# Antibody mutations at the surface of a FERM domain-containing protein

The binder covers a largely helical surface of a bilaterian FERM domain-containing protein, where leucine-rich patches lie beside loops bearing polar and positively charged side chains. The binder is an antibody Fv, and each chain is numbered sequentially. All structures and binding outcomes described here come from computation rather than measurement.

Target: LSHSHAPSLPLFLLQPKLLAKELLDLVASHFNLKEKEYFGIAYTDESGHCSWLQLDRRVLEHDFPRKSGPIVLHFCVK

Starting design: VH: EVKLEESGGGLVQPGGSMKLSCAASGFPMIFLDMDWVRQSPEKGLEWVAEIQIMPRGYATNYAESVKGRFTISRDDSRSVVYLQMNNLKPEDTGIYYCTGGGLQYWGQGTTLTVSS VL: DIVLTQSPASLAVSLGQRATISCRASESVTKNGFKELNWFQQKAGQPPKFLIYAASNLASGVPARFSGSGSGTDFSLIIHPVEEDDTAVYFCQQYVTHPLTFGGGTKLEIK

Predicted structure:
């Protein structure tokens, strides 16, 4: 079993200006993580591939699937 | 599902003070910028105040008409947002909505009436 | 402050037809390719309901008969086909800069 698979975090936040690094900071703070640089936020892109959110970009700037429904983000070890 | 519930509205005389509260549930408030928006027949929907998330330093912003009189604050451990309103004027009368997540989520509103 | 002007102020549309509501901004609300404009629906006695973000993206649970378009200063909300449940006031709102501002609203009635 891989320890890189943290709990999934449904994307409830439609804050258009939220940066991926801000989301990482919030998640790391919520789970009281000391070494957040070893973690990232993974998502499934429009093509169905797993990718990391780029920390200097807005969350909603990433190529999520266009169909309605929950978008799931994964907090994972890199 | 995010739920927001305002409380604390009522009738107050001009020059008076009132404190509104907003309880958030269904999702951790730490992820949400929180705003107050008011509505009146004369002015329609009017953004009042914002308090941002911790990574942004809990920064606050105010509409010019309320600057210096209103103070927004948050207690993330209790999932509550406050709006302290001082030196109230008749033009502050309206329905006050607590909102979250870039105005995605709205409470039912609480009514403030400022009248002699 | 960015002023949002909606037109028409009031609109009556037959069931099943198309309703088009316009929002014009006094300054561009497109910044770095992001169209920072929301649409809200407000029914009598209720708070506003979030419909559309970034000009054209439907909020969760919003039916596909709602759509949004536009760029720069000119934006539209389109409802097609119009249903009886769509009777409400519709507002545009910009979030490109503080203060956040709303349009004056467009009342839609089903005739």
């Amino acid at each position: 079993l891989s320890h890189s698979h943290a709990p999934s975090l449904p994307l409830f936040l439609l804050q258009p200006k939220l940066l991926a690094k801000e989301l990482l900071d919030l998640v790391a703070s919520h789970f009281n993580l000391k070494e957040k640089e070893y973690f990232g936020i993974a998502y499934t892109d429009e093509s169905g591939h797993c990718s990391w959110l780029q920390l200097d970009r807005r969350v909603l700037e990433h190529d999520f699937p266009r169909k309605s429904g929950p978008i799931v983000l994964h907090f994972c070890v890199k | 599902e995010v739920k927001l519930e305002e409380s604390g509205g009522g009738l107050v005389q001009p020059g008076g003070s009132m404190k509104l509260s907003c309880a958030a549930s269904g999702f951790p408030m730490i992820f949400l910028d929180m705003d107050w928006v008011r509505q009146s027949p004369e002015k329609g929907l009017e953004w009042v105040a914002e308090i941002q998330i911790m990574p942004r330093g809990y920064a606050t912003n105010y509409a010019e008409s309320v600057k210096g009189r209103f103070t927004i604050s948050r207690d993330d451990s209790r999932s509550v947002v406050y709006l302290q309103m001082n030196n109230l004027k008749p033009e502050d009368t309206g329905i006050y909505y607590c909102t979250g997540g870039g105005l995605q989520y709205w409470g039912q509103g609480t009514t403030l009436t400022v009248s002699s | 402050d960015i002023v949002l002007t909606q037109s028409p102020a009031s609109l009556a549309v037959s069931l099943g037809q198309r309703a088009t509501i316009s929002c014009r901004a006094s300054e561009s609300v497109t910044k770095n390719g992001f169209k920072e404009l929301n649409w809200f629906q407000q029914k009598a006695g209720q708070p506003p309901k979030f419909l559309i973000y970034a000009a054209s993206n439907l909020a969760s649970g919003v039916p596909a008969r709602f759509s949004g378009s536009g760029s720069g200063t000119d934006f539209s909300l389109i409802i097609h086909p119009v249903e009886e449940d769509d009777t409400a006031v519709y507002f545009c709102q910009q979030y490109v800069t503080h203060p956040l501002t709303f349009g004056g609203g467009t009342k839609l009635e089903i005739k």

Each candidate is made from and compared with the current lead, initially the starting design.

## 1. Heavy-chain Phe31 to Val

Mutating Phe31 to Val in CDR-H1 decreases predicted affinity. The phenylalanine rests on Leu23, Leu26 and Val27 of a target helix. Valine may be too short to cover this hydrophobic patch, although the candidate cannot be placed reliably on the target.

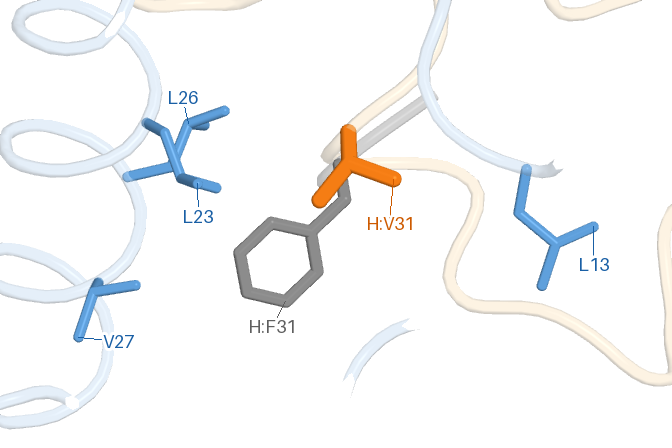
Heavy-chain Phe31 to Val near target Leu13, Leu23, Leu26 and Val27, with the old side chain gray, the new one orange and target residues blue. Only one of the repeated predictions is pictured each time, with dashes for its possible hydrogen bonds; some don't hold up in repeat predictions, and the text doesn't count them.

## 2. Heavy-chain Ile30 to Leu

With Ile30 to Leu, the antibody is predicted to bind better. Isoleucine touches only target His30, whereas leucine also reaches Leu26. Heavy-chain Pro28 and Phe31 now meet target His30, and Ile53 meets target Leu26, suggesting a closer fit along the helix. This candidate becomes the current lead.

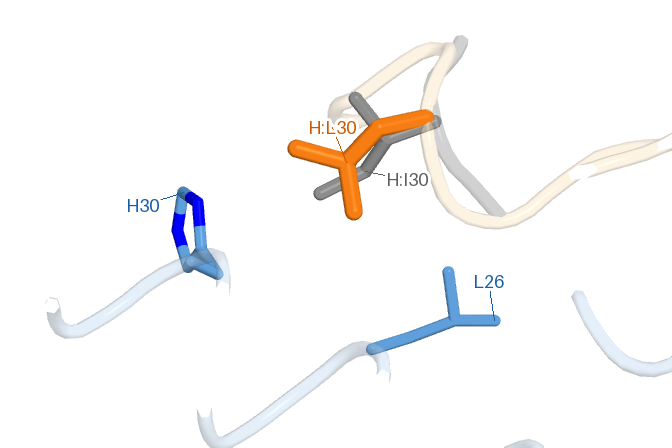
Heavy-chain Ile30 to Leu beside target Leu26 and His30.

## 3. Heavy-chain Phe31 to Gly

Phe31 to Gly is computed to be strongly unfavorable. Packing against target Leu23, Leu26, Val27 and His30 gives way to glancing contact with Gln15 and Leu26. Heavy-chain Pro28, Leu30 and Ile53 also lose helix contacts, so the ring probably anchors its neighbors.

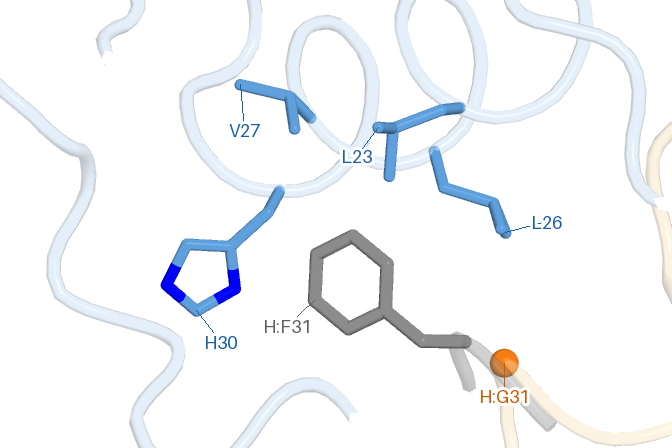
Heavy-chain Phe31 to Gly with target Leu23, Leu26, Val27 and His30.

## 4. Light-chain Glu36 to Arg

Predicted affinity falls sharply with Glu36 to Arg in CDR-L1. The glutamate forms salt bridges with target Lys17 and Arg58. No dependable pose emerges for the mutant, but repulsion from these two positive residues is a likely cause.

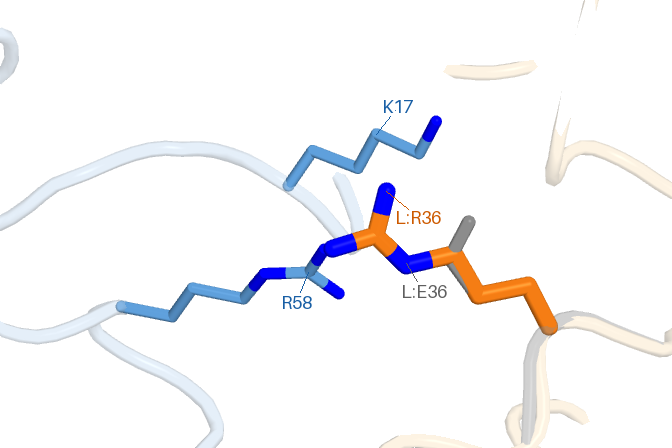
Light-chain Glu36 to Arg, overlaid on the earlier design's pose, near target Lys17 and Arg58.

## 5. Heavy-chain Phe27 to Ile

Phe27 to Ile leaves predicted affinity essentially unchanged. Contact shifts from target Leu9 and Leu13 to Leu11, and heavy-chain Tyr105 stops packing against target Leu13. One hydrophobic contact seems able to substitute for another here, but the mutation is not kept.

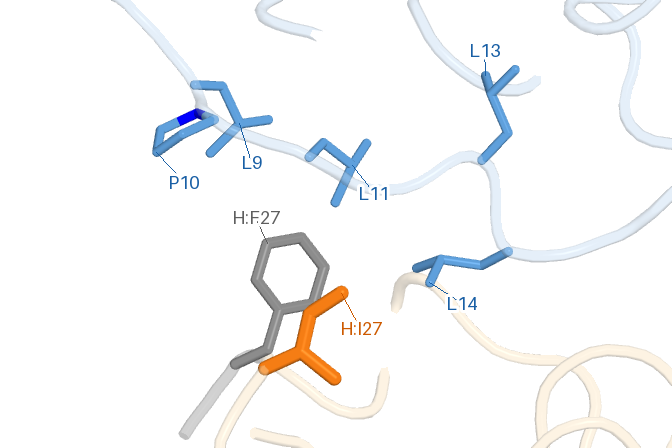
Heavy-chain Phe27 to Ile along target Leu9, Pro10, Leu11, Leu13 and Leu14.

## 6. Heavy-chain Tyr105 to Arg

Tyr105 to Arg in CDR-H3 increases predicted affinity. Arginine still lies against target Leu13 but lacks tyrosine's hydrogen bonds to the backbone of Phe12 and Leu13. The benefit may be indirect: the backbones of heavy-chain Phe31 and light-chain Val96 gain hydrogen bonds to target Gln15 and Lys17, respectively, and heavy-chain Phe27 reaches target Pro10. The mutation joins the current lead.

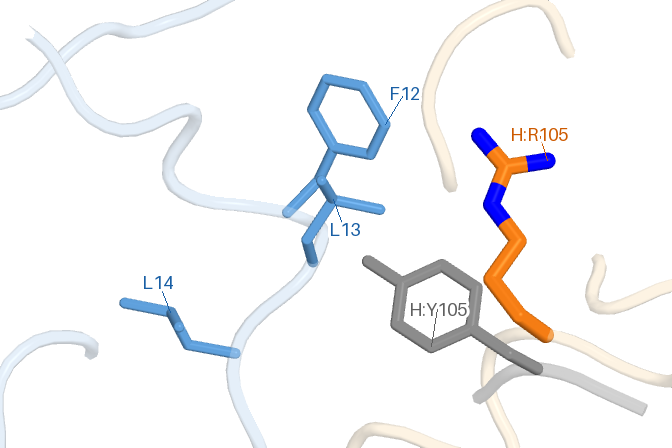
Heavy-chain Tyr105 to Arg beside target Phe12, Leu13 and Leu14.

## 7. Light-chain Phe34 to Asp

The Phe34 to Asp candidate is predicted to bind worse. The ring lies against target Arg58 and Glu61. Aspartate forms a salt bridge with the former but sits close to the latter's negative charge, and that repulsion and the lost packing probably outweigh the gain.

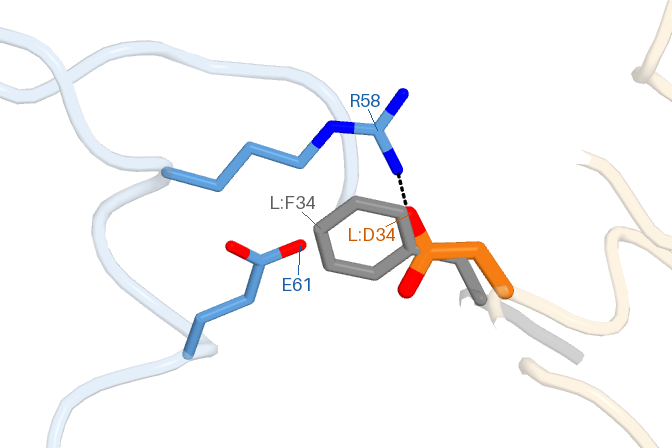
Light-chain Phe34 to Asp with target Arg58 and Glu61.

## 8. Heavy-chain Ile53 to Val

Ile53 to Val in CDR-H2 is computed to be neutral. Both side chains touch target Leu26, so isoleucine's extra carbon appears dispensable. The current lead retains isoleucine.

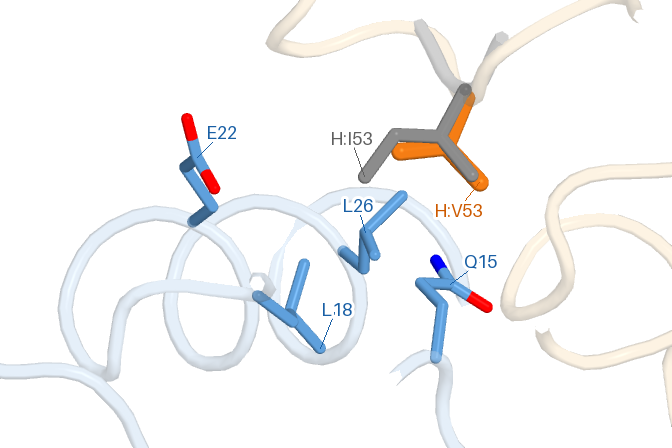
Heavy-chain Ile53 to Val near target Gln15, Leu18, Glu22 and Leu26.

## 9. Heavy-chain Gly101 to Leu

Gly101 to Leu in CDR-H3 lowers predicted affinity. Glycine skims the target from Leu13 to Pro16. Leucine packs against target Leu13 and Leu14, but heavy-chain Gln104 loses its hydrogen bond to the Leu14 backbone, and heavy-chain Val2 and Phe27 lose contacts. The added bulk may displace its neighbors.

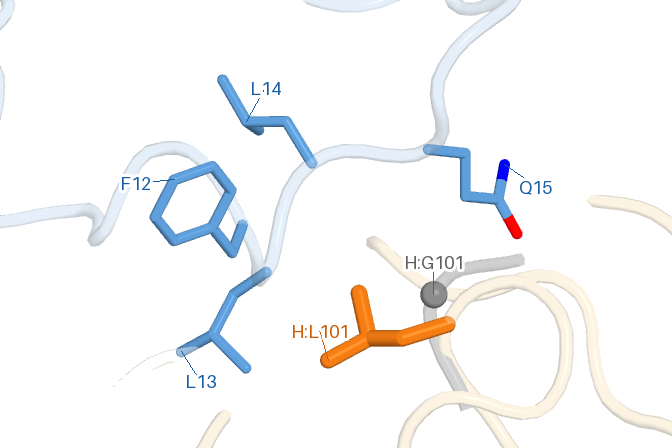
Heavy-chain Gly101 to Leu beside target Phe12, Leu13, Leu14 and Gln15.

## 10. Heavy-chain Arg105 to Leu

Arg105 to Leu is computed to be unfavorable. Unlike arginine and the earlier tyrosine, leucine makes no lasting contact with target Leu13, perhaps for lack of reach. The hydrogen bond from light-chain Val96 to target Lys17 also disappears.

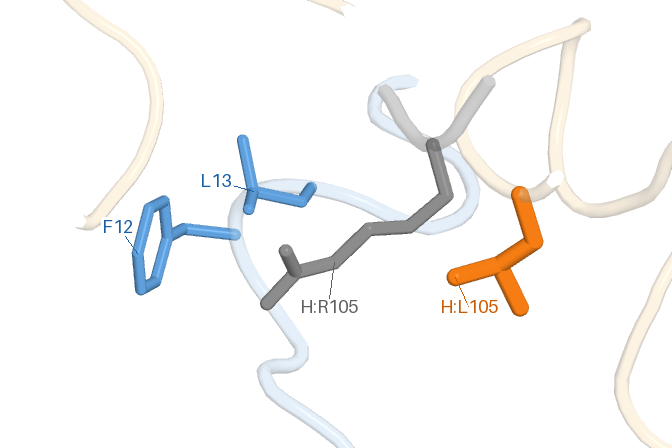
Heavy-chain Arg105 to Leu near target Phe12 and Leu13.

## 11. Heavy-chain Leu30 to Met, Asp33 to Glu and Gly102 to Thr

Together, Leu30 to Met, Asp33 to Glu and Gly102 to Thr leave predicted affinity about the same. Methionine adds target Ser29 to the Leu26 and His30 contacts. Glutamate stays against target Gln15 but loses the backbone hydrogen bond, while threonine rests on target Pro16, which glycine only grazes. Gains and losses may cancel, and none of the three is kept.

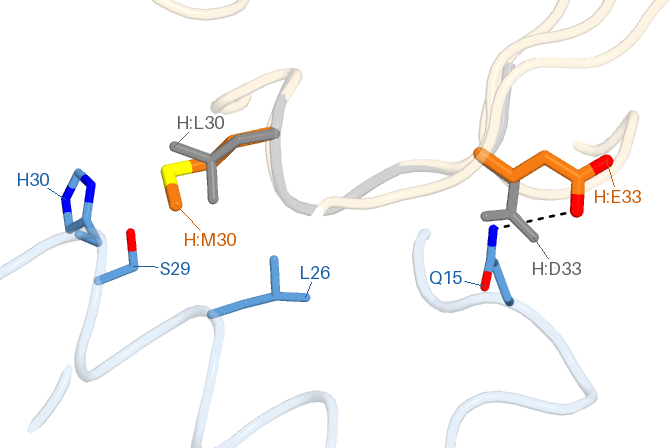
Heavy-chain Leu30 to Met and Asp33 to Glu with target Gln15, Leu26, Ser29 and His30.

## 12. Heavy-chain Phe27 to Pro

Predicted affinity decreases with Phe27 to Pro. The ring's contacts with target Leu9, Pro10, Leu13 and Leu14 vanish, as do the hydrogen bonds from heavy-chain Phe31 and light-chain Val96. Unlike isoleucine, proline finds no replacement contact, and its constrained backbone may reshape CDR-H1.

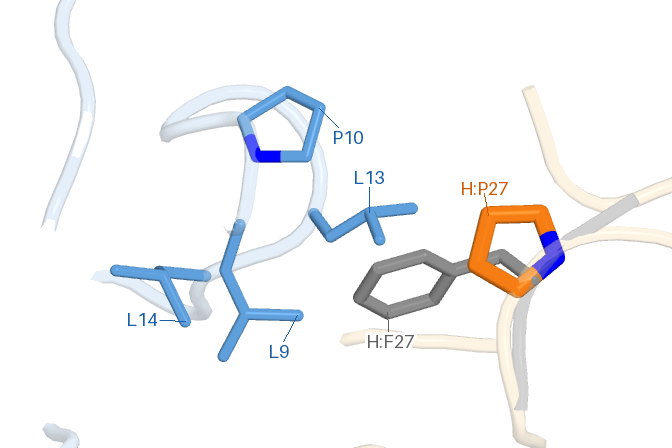
Heavy-chain Phe27 to Pro along target Leu9, Pro10, Leu13 and Leu14.

## 13. Heavy-chain Ile53 to Leu

With Ile53 to Leu, the antibody is predicted to bind much worse. Leucine still touches target Leu26, but heavy-chain Leu30 no longer does, and the backbones of heavy-chain Phe31 and Asp33 lose their hydrogen bonds to target Gln15. Since valine is tolerated, branching at the β-carbon may help seat the adjacent CDR-H1.

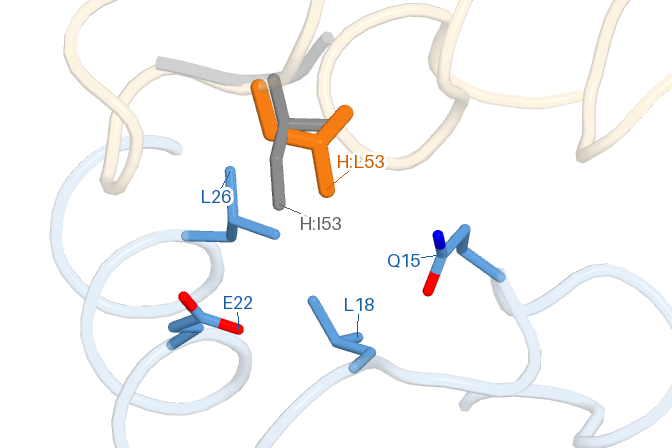
Heavy-chain Ile53 to Leu near target Gln15, Leu18, Glu22 and Leu26.

## 14. Heavy-chain Ile53 to Asn

Ile53 to Asn causes a large drop in predicted affinity. Asparagine only brushes target Gln15, Leu18 and Leu26, and heavy-chain Leu30 loses its hold on the helix. Being polar and lacking a β-branch, it probably fits poorly where isoleucine packs against target Leu26.

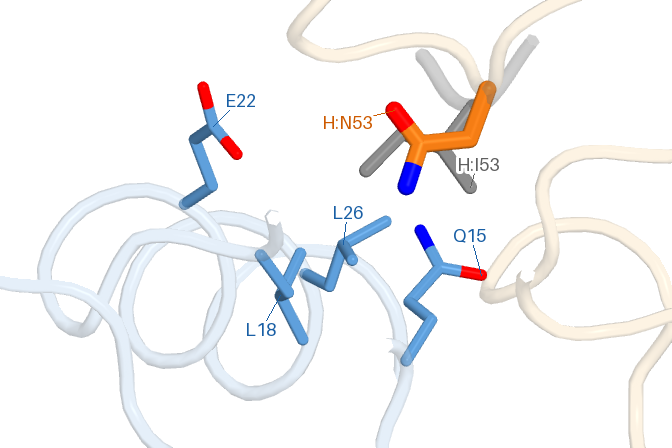
Heavy-chain Ile53 to Asn near target Gln15, Leu18, Glu22 and Leu26.

## 15. Light-chain Tyr53 to Phe

The framework mutation Tyr53 to Phe makes little difference to predicted affinity. Removing the hydroxyl ends steady contact with target Leu60, which suggests that this contact contributes little. The current lead keeps tyrosine.

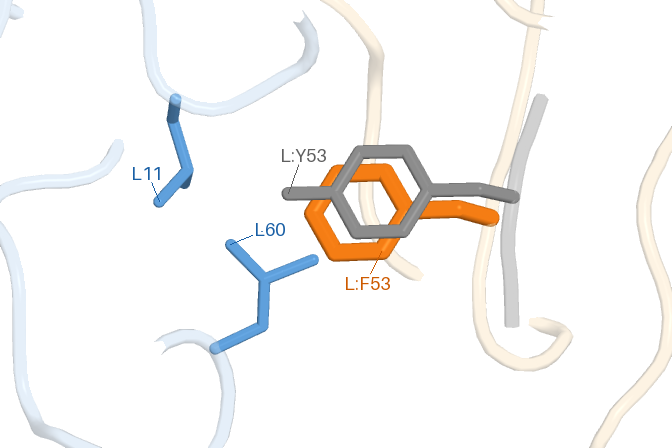
Light-chain Tyr53 to Phe near target Leu11 and Leu60.

## 16. Heavy-chain Gly101 to Thr

Gly101 to Thr is computed to be highly unfavorable. Threonine presses against target Leu13, Leu14 and Gln15, which glycine merely skims, and heavy-chain Phe31 loses its backbone hydrogen bond to target Gln15. This position may need glycine's small size or flexibility, though the contacts do not explain why threonine fares worse than leucine.

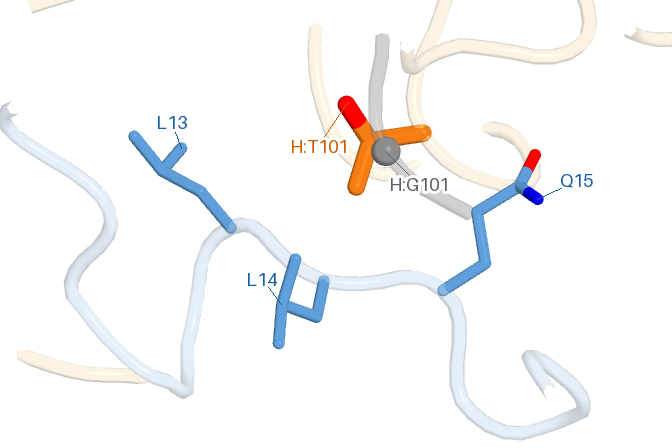
Heavy-chain Gly101 to Thr beside target Leu13, Leu14 and Gln15.

## 17. Heavy-chain Gly102 to Val, light-chain Lys31 to Glu and Asn32 to Asp

Combining heavy-chain Gly102 to Val with light-chain Lys31 to Glu and Asn32 to Asp increases predicted affinity. Valine packs against target Gln15 and Pro16, which glycine only grazes. Neither original light-chain residue holds a steady contact, whereas Glu31 forms salt bridges with target Lys17 and Arg58, and Asp32 lightly touches Arg58. Better packing and charge pairing could both contribute, but their shares cannot be separated. All three mutations are kept.

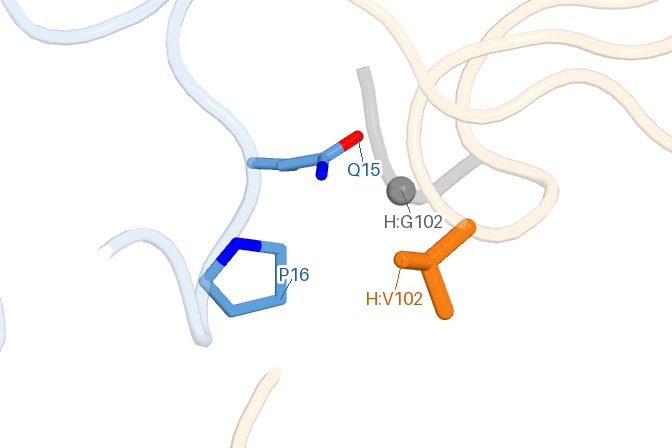
Heavy-chain Gly102 to Val with target Gln15 and Pro16.

## The final design

Candidate 17 is the best overall and is predicted to bind far better than the starting design, with moderate confidence in the modelled interface. It carries heavy-chain Ile30 to Leu, Gly102 to Val and Tyr105 to Arg, plus light-chain Lys31 to Glu and Asn32 to Asp.

Final design: VH: EVKLEESGGGLVQPGGSMKLSCAASGFPMLFLDMDWVRQSPEKGLEWVAEIQIMPRGYATNYAESVKGRFTISRDDSRSVVYLQMNNLKPEDTGIYYCTGGVLQRWGQGTTLTVSS VL: DIVLTQSPASLAVSLGQRATISCRASESVTEDGFKELNWFQQKAGQPPKFLIYAASNLASGVPARFSGSGSGTDFSLIIHPVEEDDTAVYFCQQYVTHPLTFGGGTKLEIK

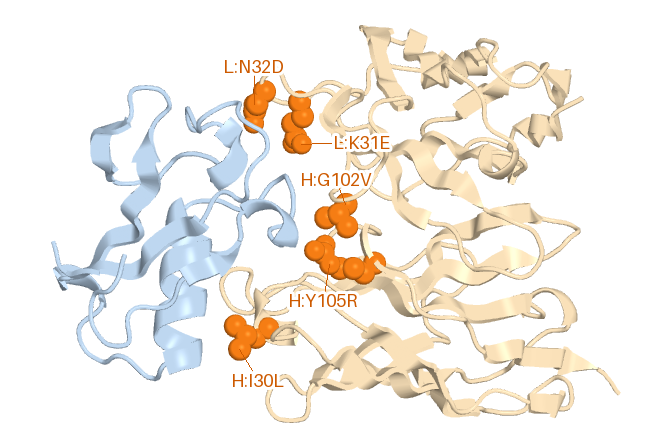
The final complex, with the target pale blue, the binder pale orange and side chains that differ from the start as orange spheres.

## What the target wants from a binder

Against the target helix bearing Leu23, Leu26, Val27 and His30, the predictions favor a hydrophobic heavy-chain cluster: a large ring at position 31, leucine at 30, and isoleucine or valine at 53. Along target Leu9 to Pro16, they favor phenylalanine or isoleucine at heavy-chain 27, glycine at 101 and arginine at 105. Heavy-chain Asp33 hydrogen-bonds to target Gln15 and Arg56 pairs with target Glu22, though neither is tested alone.

Near target Lys17 and Arg58, the predictions favor glutamate at light-chain 36, and phenylalanine over aspartate at 34, where target Glu61 is close. Acidic residues at light-chain 31 and 32 and valine at heavy-chain 102 are supported only as a group.

The changes to avoid, as computed, are positive charge at light-chain 36 and, in the heavy chain, a small residue at 31, proline at 27, leucine or asparagine at 53, added bulk at 101 and leucine at 105.